# Shaping a minibinder against a UspA domain

The starting design was a 91-residue minibinder directed at a UspA domain-containing protein from Intrasporangiaceae.

Target sequence: MAGPRTIVVGVDGSKESRRAVRWACEEARLRGLDVLAVAVWNVFPITLEPLVGTTPWERIGDSEKVTQETLQDIASEVAVDFPEVRIDQLVLAGHPAEELVTLSADALMLVVGARGHGGVLELLVGSTSKHVLSHSACTVVVVR

Starting design: EEEEEEEEEVYLLSPPVDIEVGGKTYRFYAVIVVNEDGEIEEKMKQVLPRLNEDDDDEDEEEVMKKAKKKLKKKIEDLKEIAEDMIKRRRR

Modelled complex:
Amino acid sequence: MAGPRTIVVGVDGSKESRRAVRWACEEARLRGLDVLAVAVWNVFPITLEPLVGTTPWERIGDSEKVTQETLQDIASEVAVDFPEVRIDQLVLAGHPAEELVTLSADALMLVVGARGHGGVLELLVGSTSKHVLSHSACTVVVVR
Amino acid sequence: EEEEEEEEEVYLLSPPVDIEVGGKTYRFYAVIVVNEDGEIEEKMKQVLPRLNEDDDDEDEEEVMKKAKKKLKKKIEDLKEIAEDMIKRRRR
């Protein structure tokens, strides 16, 4: 549901992604835009620990469910402060960077959070976000 | 480690542009950095291939010139976003 009046924001449950969602909502409020909050859960690879005992198929279902719940929690939390902003939610299975790049083709901008450790952009965006920066079809905003 | 309030920095990155010189394709994007003090820094980043030891000096200069030209509008657009952000903070 991305479009030329939609800000797409990537959500992974971190406090950085929460700041990113708030940034996206503030910008949408100021410009009269909609927000599409996107969480991507990665089916590949799934790591099994001897003490965890989870099969790959069970972890796939749990990962999607946890992702949906995380996205819903964050979107609901932020929506309290931005009642005039439409926030749509989208959960995708795949590689986060690839899915966000695909959405960037139809979005006004793509917003992601980055953990701050200093001034190095790759560290703040992470290694997976490097793909987004190199291939996005729209403006990318990274919020620390 | 996170006892301090983290800096509120925002990075605005343009879609990349492709430059063809000497039969090779180079990809660049513009970056605008806005720090917590409202200072703006412009950068241009090459994605790949790198301008490196395989390029002669003439090709490298032409690549950078074309990249700056193609990114000019995108840099202006990013700066408008950055300036709007700074205004919001001051009000």
């Amino acid at each position: 549901m991305a479009g030329p009046r939609t800000i797409v924001v990537g959500v992974d449950g971190s406090k950085e992604s929460r700041r990113a969602v708030r940034w996206a909502c503030e910008e949408a409020r100021l410009r009269g835009l909609d927000v599409l909050a996107v969480a991507v859960w990665n089916v590949f690879p799934i790591t099994l620990e001897p003490l965890v005992g989870t099969t790959p198929w069970e972890r796939i279902g749990d990962s999607e469910k946890v992702t949906q719940e995380t996205l819903q929690d964050i979107a609901s939390e932020v929506a309290v402060d931005f009642p005039e902003v439409r926030i749509d939610q989208l959960v995708l299975a795949g590689h986060p960077a690839e899915e966000l790049v695909t959405l960037s083709a139809d979005a006004l901008m793509l917003v992601v959070g980055a953990r701050g450790h200093g001034g190095v952009l790759e560290l703040l965006v992470g290694s997976t976000s490097k793909h987004v920066l190199s291939h996005s079809a729209c403006t990318v905003v990274v919020v620390r | 480690e996170e006892e301090e309030e983290e800096e509120e920095e925002v990075y605005l990155l343009s879609p990349p542009v492709d430059i063809e010189v000497g039969g090779k394709t180079y990809r660049f994007y513009a970056v605008i950095v806005v720090n917590e003090d409202g200072e703006i820094e412009e950068k241009m980043k090459q994605v790949l291939p790198r301008l490196n030891e395989d390029d002669d000096d003439e090709d490298e200069e032409e690549v950078m010139k074309k990249a700056k030209k193609k990114l000019k509008k995108k840099i202006e657009d990013l700066k408008e976003i950055a300036e709007d952000m700074i205004k919001r903070r001051r009000r």

The binder's first strand lay alongside a target strand, with backbone hydrogen bonds from Glu9, Tyr11 and Leu13 to the target's Arg144, Val142 and Val140, respectively. The following loop rested on target Ala137 and Cys138, while the binder's helix met target Trp23, Glu27 and Leu30. All structures and binding outcomes here came from computation, not experiment.

Each round modified the running best and was compared with it. Replaced residues always belong to the binder, and the partners they touch belong to the target.

## Round 1: Asp84→Glu

Asp84, in the helix, had no lasting target contact. Lengthening it left the modelled interface essentially unchanged. Glu84 also found no steady partner, although binder Pro16 now met Ser134. The replacement was not kept.

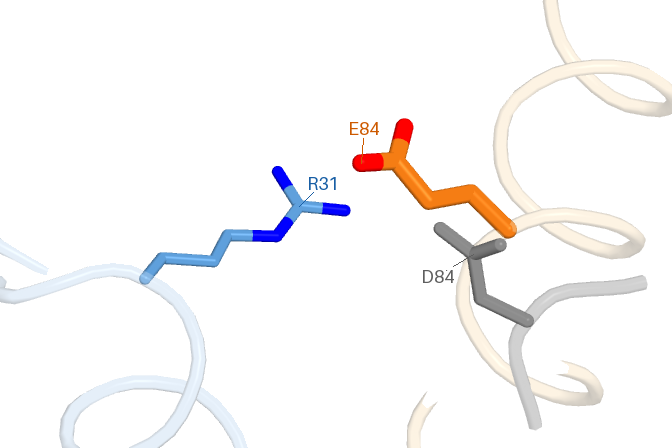
Asp84→Glu near target Arg31, with the old side chain gray, the new one orange and target residues blue. In every panel, a dashed line is a polar contact in that particular model; only those that persist from model to model count as bonds in the text.

## Round 2: Leu13→Ile

Leu13, in the first strand, touched Leu133 and paired with the backbone of Val140. The replacement was computed to be favorable and became the running best. Ile13 added side-chain contacts with Val140 and Val142, while binder Arg27 hydrogen-bonded to the Ser134 backbone and binder Tyr29 reached Leu133. Isoleucine branches close to the backbone, which probably suited both the strand and this hydrophobic patch.

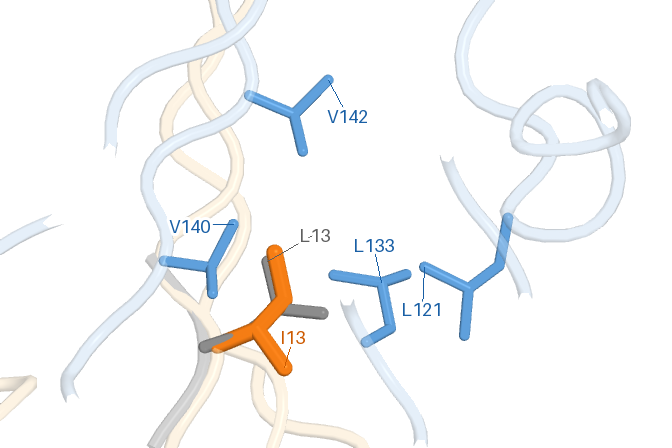
Leu13→Ile with target Leu121, Leu133, Val140 and Val142.

## Round 3: Ile13→Ser

Ile13 nestled against Leu133, Val140 and Val142. With serine there, the modelled interface deteriorated sharply. Only the backbone bond to Val140 survived at this position, and binder Leu12 and Arg27 lost contacts too. Strand pairing apparently needed support from a nonpolar side chain.

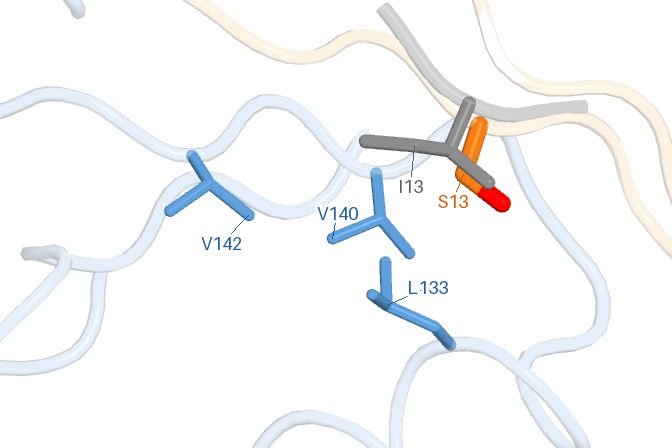
Ile13→Ser with target Leu133, Val140 and Val142.

## Round 4: Lys43→Glu

Lys43, in the fourth strand, had no consistent partner. Reversing its charge was computed to be neutral and was not retained. Glu43 grazed Val120, and binder Glu9 lost its salt bridge to Arg144, suggesting that this ion pair was not essential.

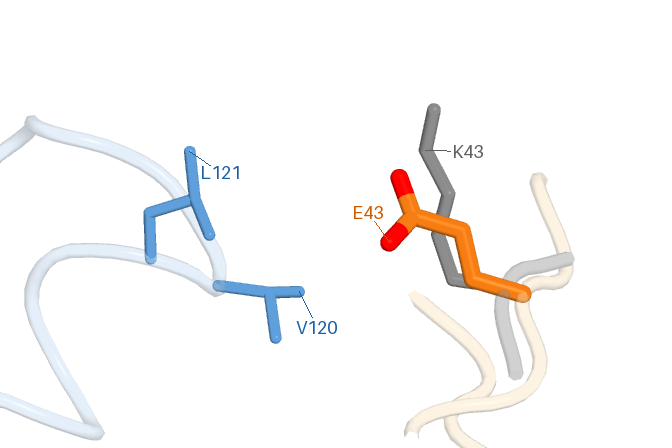
Lys43→Glu near target Val120 and Leu121.

## Round 5: Glu8→Trp/Ile81→Asp/Met85→Tyr/Arg88→Trp

Loop residue Glu8 brushed Val143 and Arg144. In the helix, Ile81 grazed Arg31, Met85 touched Trp23, and Arg88 lay against Leu30 while forming a salt bridge with Glu27. Together the replacements were computed to be unfavorable.

Trp8 reached Arg22, Trp23 and Val143, and Tyr85 and Trp88 retained the contacts with Trp23 and Leu30. However, Asp81 had no steady partner and the salt bridge was gone. No single replacement could be blamed.

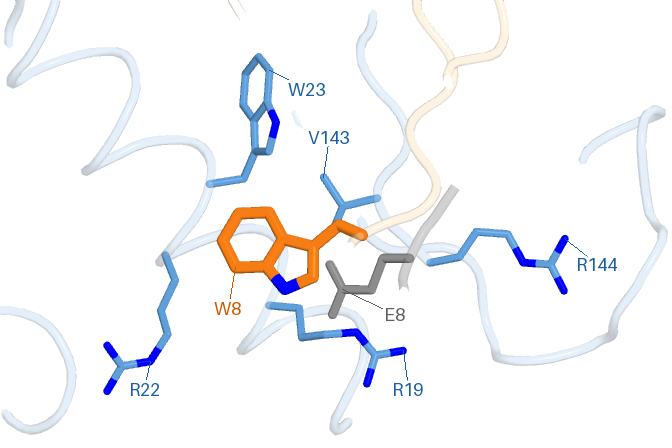
Glu8→Trp with target Arg19, Arg22, Trp23, Val143 and Arg144.

## Round 6: Pro15→Tyr

Pro15, just past the first strand, rested on Ala137 and Cys138. The modelled interface deteriorated greatly. Tyr15 held only Ala137, the binder shifted, and its Leu12, Ile13 and Arg27 each lost contact with a partner. Proline's compact, rigid ring may have set the loop in a shape that tyrosine could not maintain.

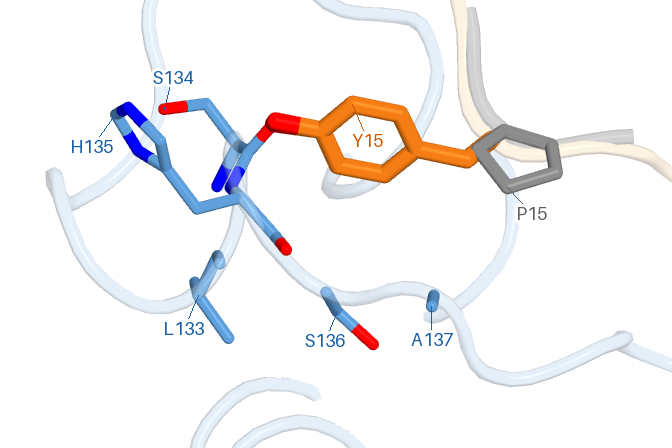
Pro15→Tyr with target Leu133 through Ala137, the old binder overlaid on the new pose.

## Round 7: Glu9→His/Pro15→Phe/Val47→His/Arg89→Trp

Glu9 held Arg144 through backbone pairing and a salt bridge, Pro15 met Ala137 and Cys138, and fourth-strand Val47 touched Ser134. Helical Arg89 had no steady partner. This set was computed to be highly unfavorable. The binder could not be placed reliably, so no new contacts could be read. Given round 6, losing proline was a plausible but unproven cause.

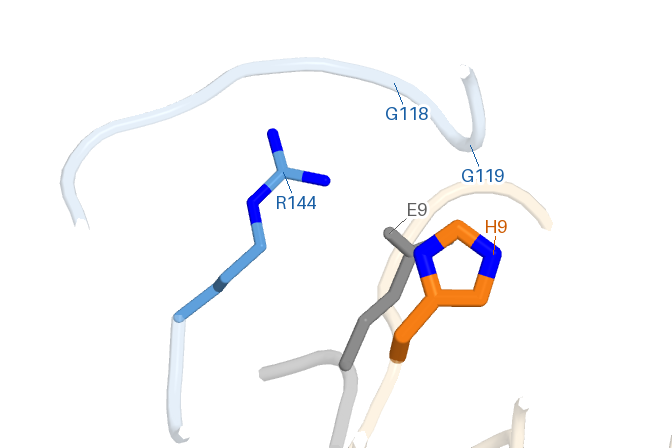
Glu9→His near target Gly118, Gly119 and Arg144, the variant overlaid on the earlier design's pose.

## Round 8: Arg89→Trp

Arg89, still without a stable contact, was now replaced alone. The modelled interface stayed about level, and the running best stood. Tryptophan found no lasting partner either, so this replacement alone seemed unlikely to explain round 7.

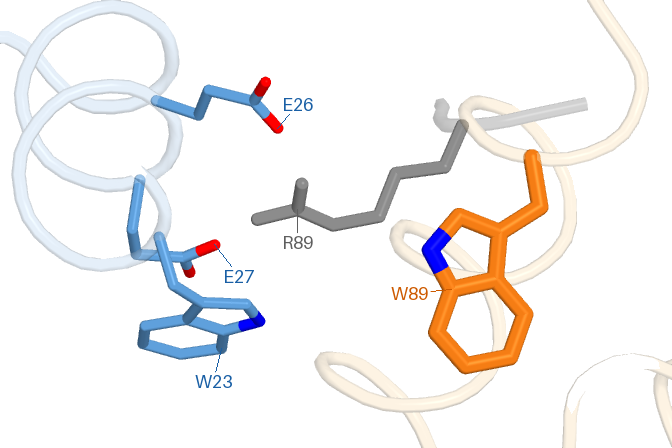
Arg89→Trp near target Trp23, Glu26 and Glu27.

## Round 9: Glu8→Arg

Glu8 only skimmed Val143 and Arg144. The charge reversal made little computed difference and was dropped. Arg8 came close to the similarly charged Arg19, but this loop position apparently tolerated either charge.

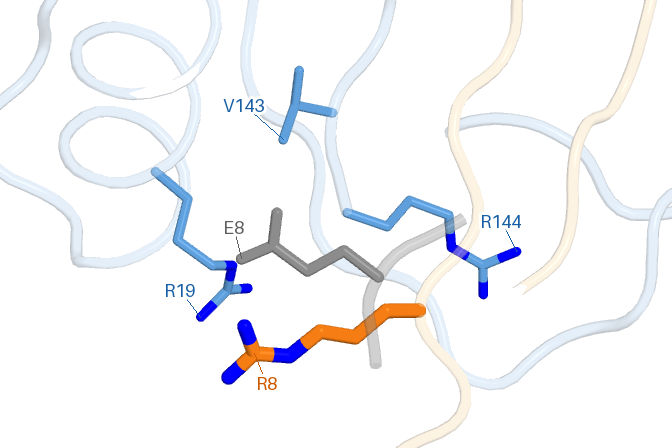
Glu8→Arg with target Arg19, Val143 and Arg144.

## Round 10: Pro15→Asp

Pro15 sat against Ala137 and Cys138. Aspartate was computed to be unfavorable. It touched the same residues, so contacts did not explain the decline. Loss of proline's backbone restraint, or charge against a nonpolar surface, might have been responsible.

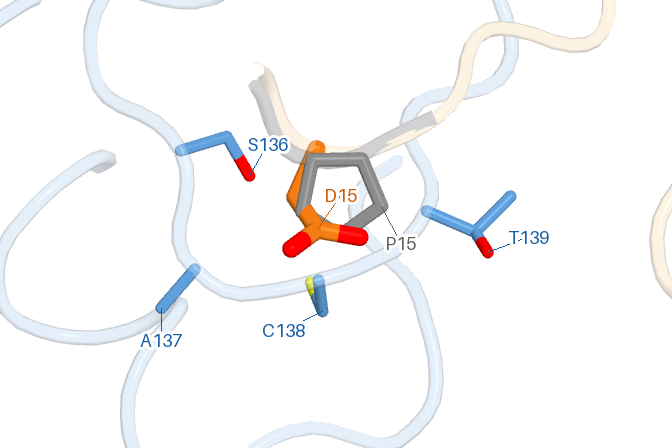
Pro15→Asp with target Ser136 through Thr139.

## Round 11: Glu9→Asp/Val10→Thr/Tyr11→Asn/Leu12→Met

Along the first strand, Glu9 paired with Arg144, Val10 touched Trp23, and Leu12 met Val141. Tyr11 lay against and hydrogen-bonded to both Val142 and Arg144. A large deterioration of the modelled interface followed.

Asp9 kept a hydrogen bond to Arg144 but no salt bridge, Asn11 retained only Val142, and Thr10 and Met12 made glancing contacts. Binder Ile13 also lost Val142. Collectively, the replacements seemed to strip away the packing around the paired strands.

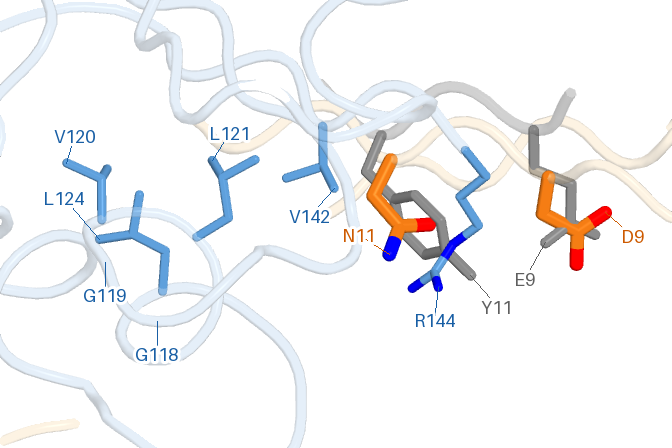
Tyr11→Asn and Glu9→Asp with target residues including Val120, Leu121, Val142 and Arg144.

## Round 12: Glu9→Arg/Arg27→Ser/Tyr29→Arg/Arg88→Met

Glu9 and Arg88 formed salt bridges with target Arg144 and Glu27, respectively. In the third strand, Arg27 bonded to the Ser134 backbone and Tyr29 touched Leu133. The combination was computed to be strongly unfavorable.

The binder moved, both salt bridges disappeared, and Ser27 had no steady partner. Arg9 kept its backbone pairing, Met88 touched Leu30, and Arg29 touched and hydrogen-bonded to Leu133. The polar losses may have added up, though none was isolated.

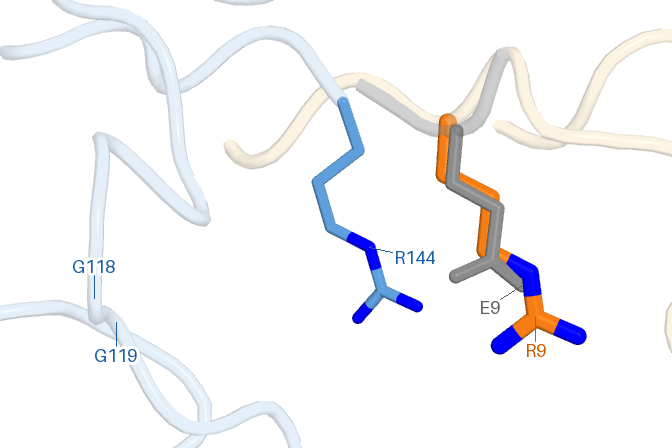
Glu9→Arg near target Gly118, Gly119 and Arg144.

## Round 13: Pro15→Ala

Here alanine replaced the ring that lay on Ala137 and Cys138. The modelled interface deteriorated severely. Ala15 merely brushed Thr139, and the binder shifted: Leu12 now paired with Val142, while Glu9 lost Arg144. Since aromatic, charged and small substitutes had all fared worse, proline itself probably helped position the strand.

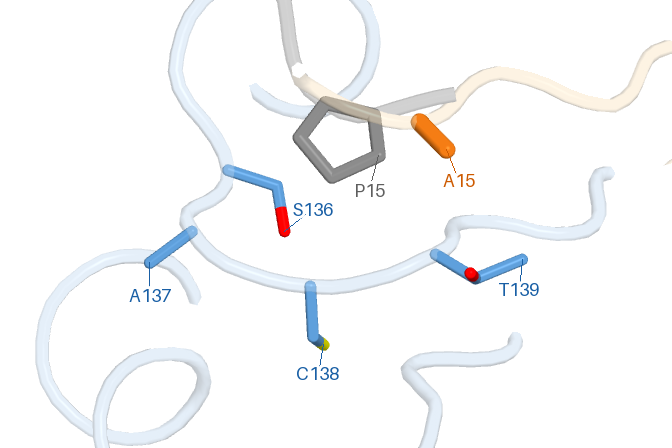
Pro15→Ala with target Ser136 through Thr139.

## Round 14: Glu8→Pro/Tyr11→Phe/Ile40→Met/Asp84→Glu

Glu8 grazed Val143 and Arg144, and Tyr11 engaged Val142 and Arg144. Neither fourth-strand Ile40 nor Asp84 had a steady partner. The modelled interface improved, and all four replacements entered the running best.

Pro8 settled against Val143. Phe11 lost the hydrogen bond to Arg144 but kept its other contacts and reached Val120 and Leu123. Met40 and Glu84 remained unengaged, and binder Val10 lost Trp23. Added nonpolar packing was a plausible explanation, although the credit belonged to the set.

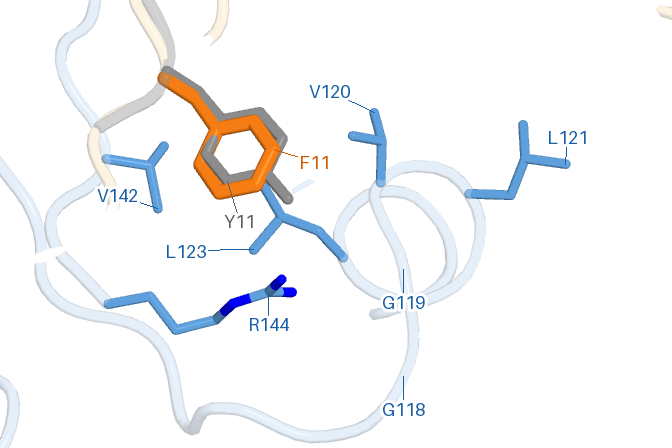
Tyr11→Phe with target residues including Val120, Leu123, Val142 and Arg144.

## Round 15: Ile13→Val

In the new running best, Ile13 touched Leu133 and Val140. Shortening it was computed to be roughly neutral, and isoleucine stayed. Val13 preserved those contacts and the backbone bond, consistent with a preference for nonpolar side chains that branch near the backbone.

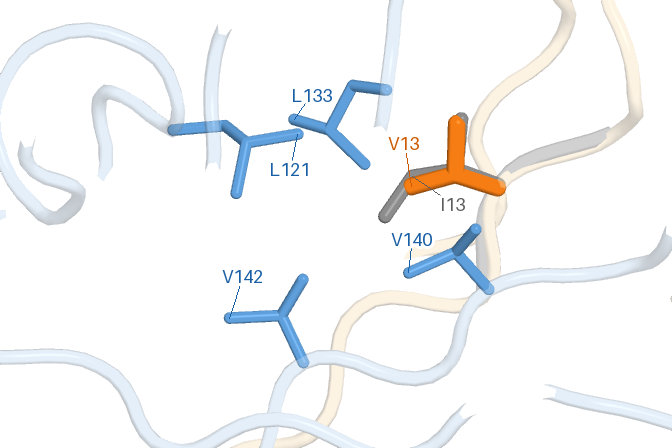
Ile13→Val with target Leu121, Leu133, Val140 and Val142.

## Round 16: Leu48→Glu

Leu48, in the fourth strand, made no persistent target contact. The modelled interface held steady, and the replacement was not adopted. Glu48 likewise lay away from the target, which probably explained the tolerance.

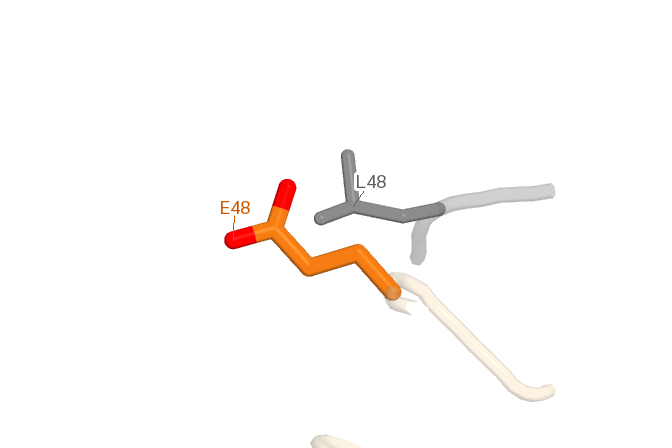
Leu48→Glu, with no target residue near enough to be drawn.

## Round 17: Pro8→Val/Phe11→Trp/Leu12→Met/Ile13→Tyr

Pro8 touched Val143; Phe11 met Val120, Leu123, Val142 and Arg144; Leu12 lay on Val141; and Ile13 contacted Leu133 and Val140. The group was computed to be unfavorable.

Val8 and Met12 kept the same partners, Tyr13 added Val142, and the backbone pairing persisted. Trp11, however, traded its side-chain partners for Leu121 and Glu122. The larger rings may have fitted less well, but their effects were not separated.

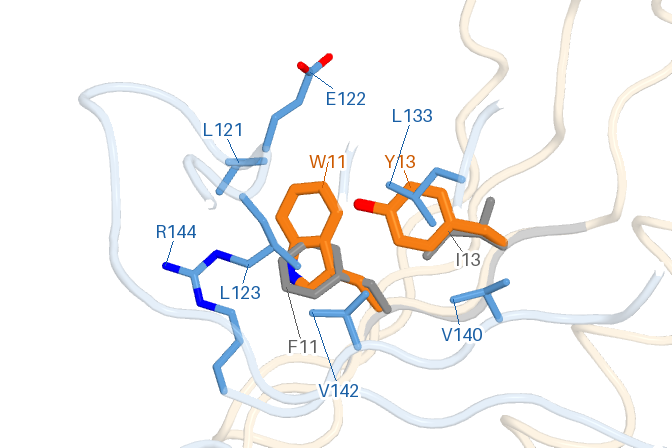
Phe11→Trp and Ile13→Tyr with target residues including Leu121, Glu122, Leu133, Val140 and Val142.

## Round 18: Ile81→Trp

Ile81, in the helix, now touched Trp23. With tryptophan the modelled interface improved, giving a new running best.

Trp81 lay against Glu27, Arg31 and Met109, and made hydrogen bonds with Glu27 and, through backbone, Arg31. Binder Val10 regained Trp23 and Glu84 reached Arg31, while Leu12 lost Val141 and Arg88 exchanged its salt bridge for a bond to the Leu30 backbone. A broad ring with a hydrogen-bond donor seemed well suited to this partly polar surface.

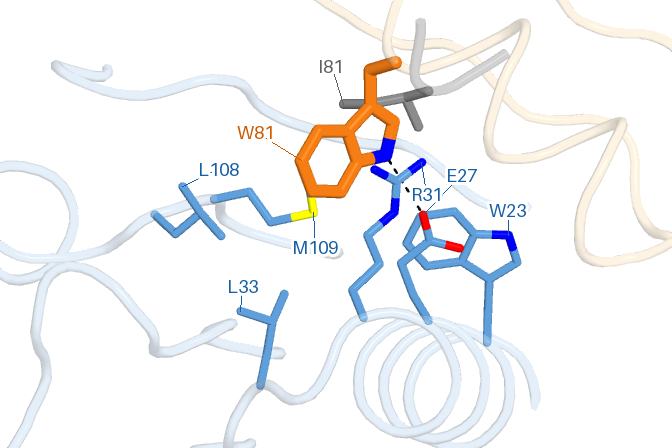
Ile81→Trp with target Trp23, Glu27, Arg31, Leu33, Leu108 and Met109.

## Round 19: Met85→Glu

Met85, one helical turn further along, rested on Trp23. Glutamate proved unfavorable in the computation and was not kept. It still touched Trp23 and even hydrogen-bonded to it, but sat near target Glu27. Binder Trp81 lost Glu27 and Leu78 lost Thr139, suggesting that charge repulsion unsettled the helix.

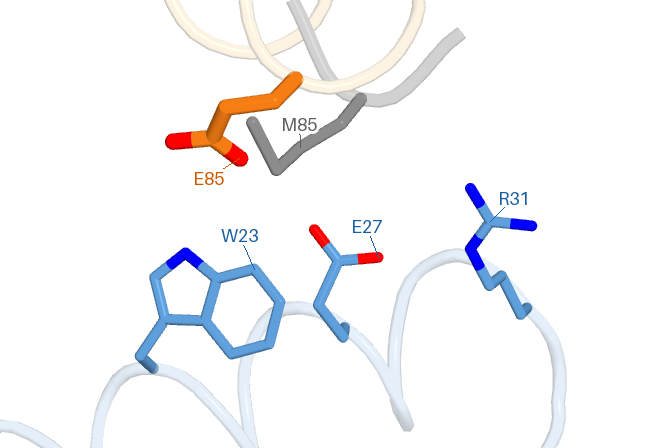
Met85→Glu with target Trp23, Glu27 and Arg31.

## What this target wants

The best design came from round 18 and carried Glu8→Pro/Tyr11→Phe/Leu13→Ile/Ile40→Met/Ile81→Trp/Asp84→Glu. Its interface was predicted with confidence and computed to be far more favorable than the starting one.

Final design: EEEEEEEPEVFLISPPVDIEVGGKTYRFYAVIVVNEDGEMEEKMKQVLPRLNEDDDDEDEEEVMKKAKKKLKKKIEDLKEWAEEMIKRRRR

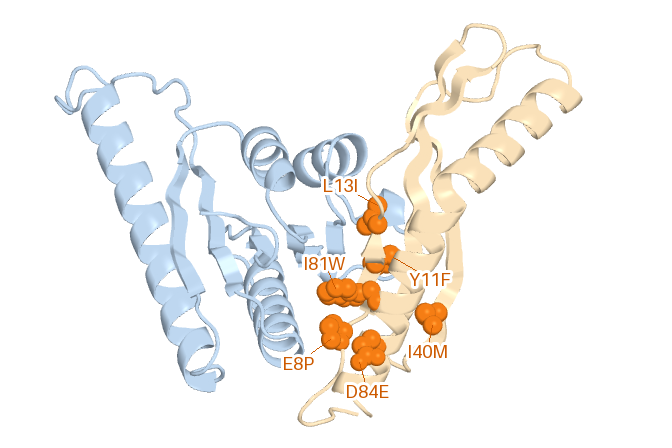
The whole final complex, with the target pale blue, the binder pale orange and side chains differing from the start as orange spheres.

The predictions favored a binder strand paired through positions 9, 11 and 13 with target Arg144, Val142 and Val140, supported by nonpolar packing. Position 13 did best with isoleucine or valine against target Leu133, and position 15 with proline against Ala137 and Cys138. Pro8 and Phe11 suited the modelled interface, though they were introduced only within a group. Binder Arg27 and Tyr29 added contacts with target Ser134 and Leu133.

On the helix, the predictions favored tryptophan at 81, spanning target Glu27, Arg31 and Met109, and methionine over glutamate at 85 beside Trp23. They argued against replacing Pro15, putting a small polar residue at 13, thinning several strand contacts together, or placing negative charge at 85 near target Glu27. Single replacements at positions without steady contacts made little computed difference.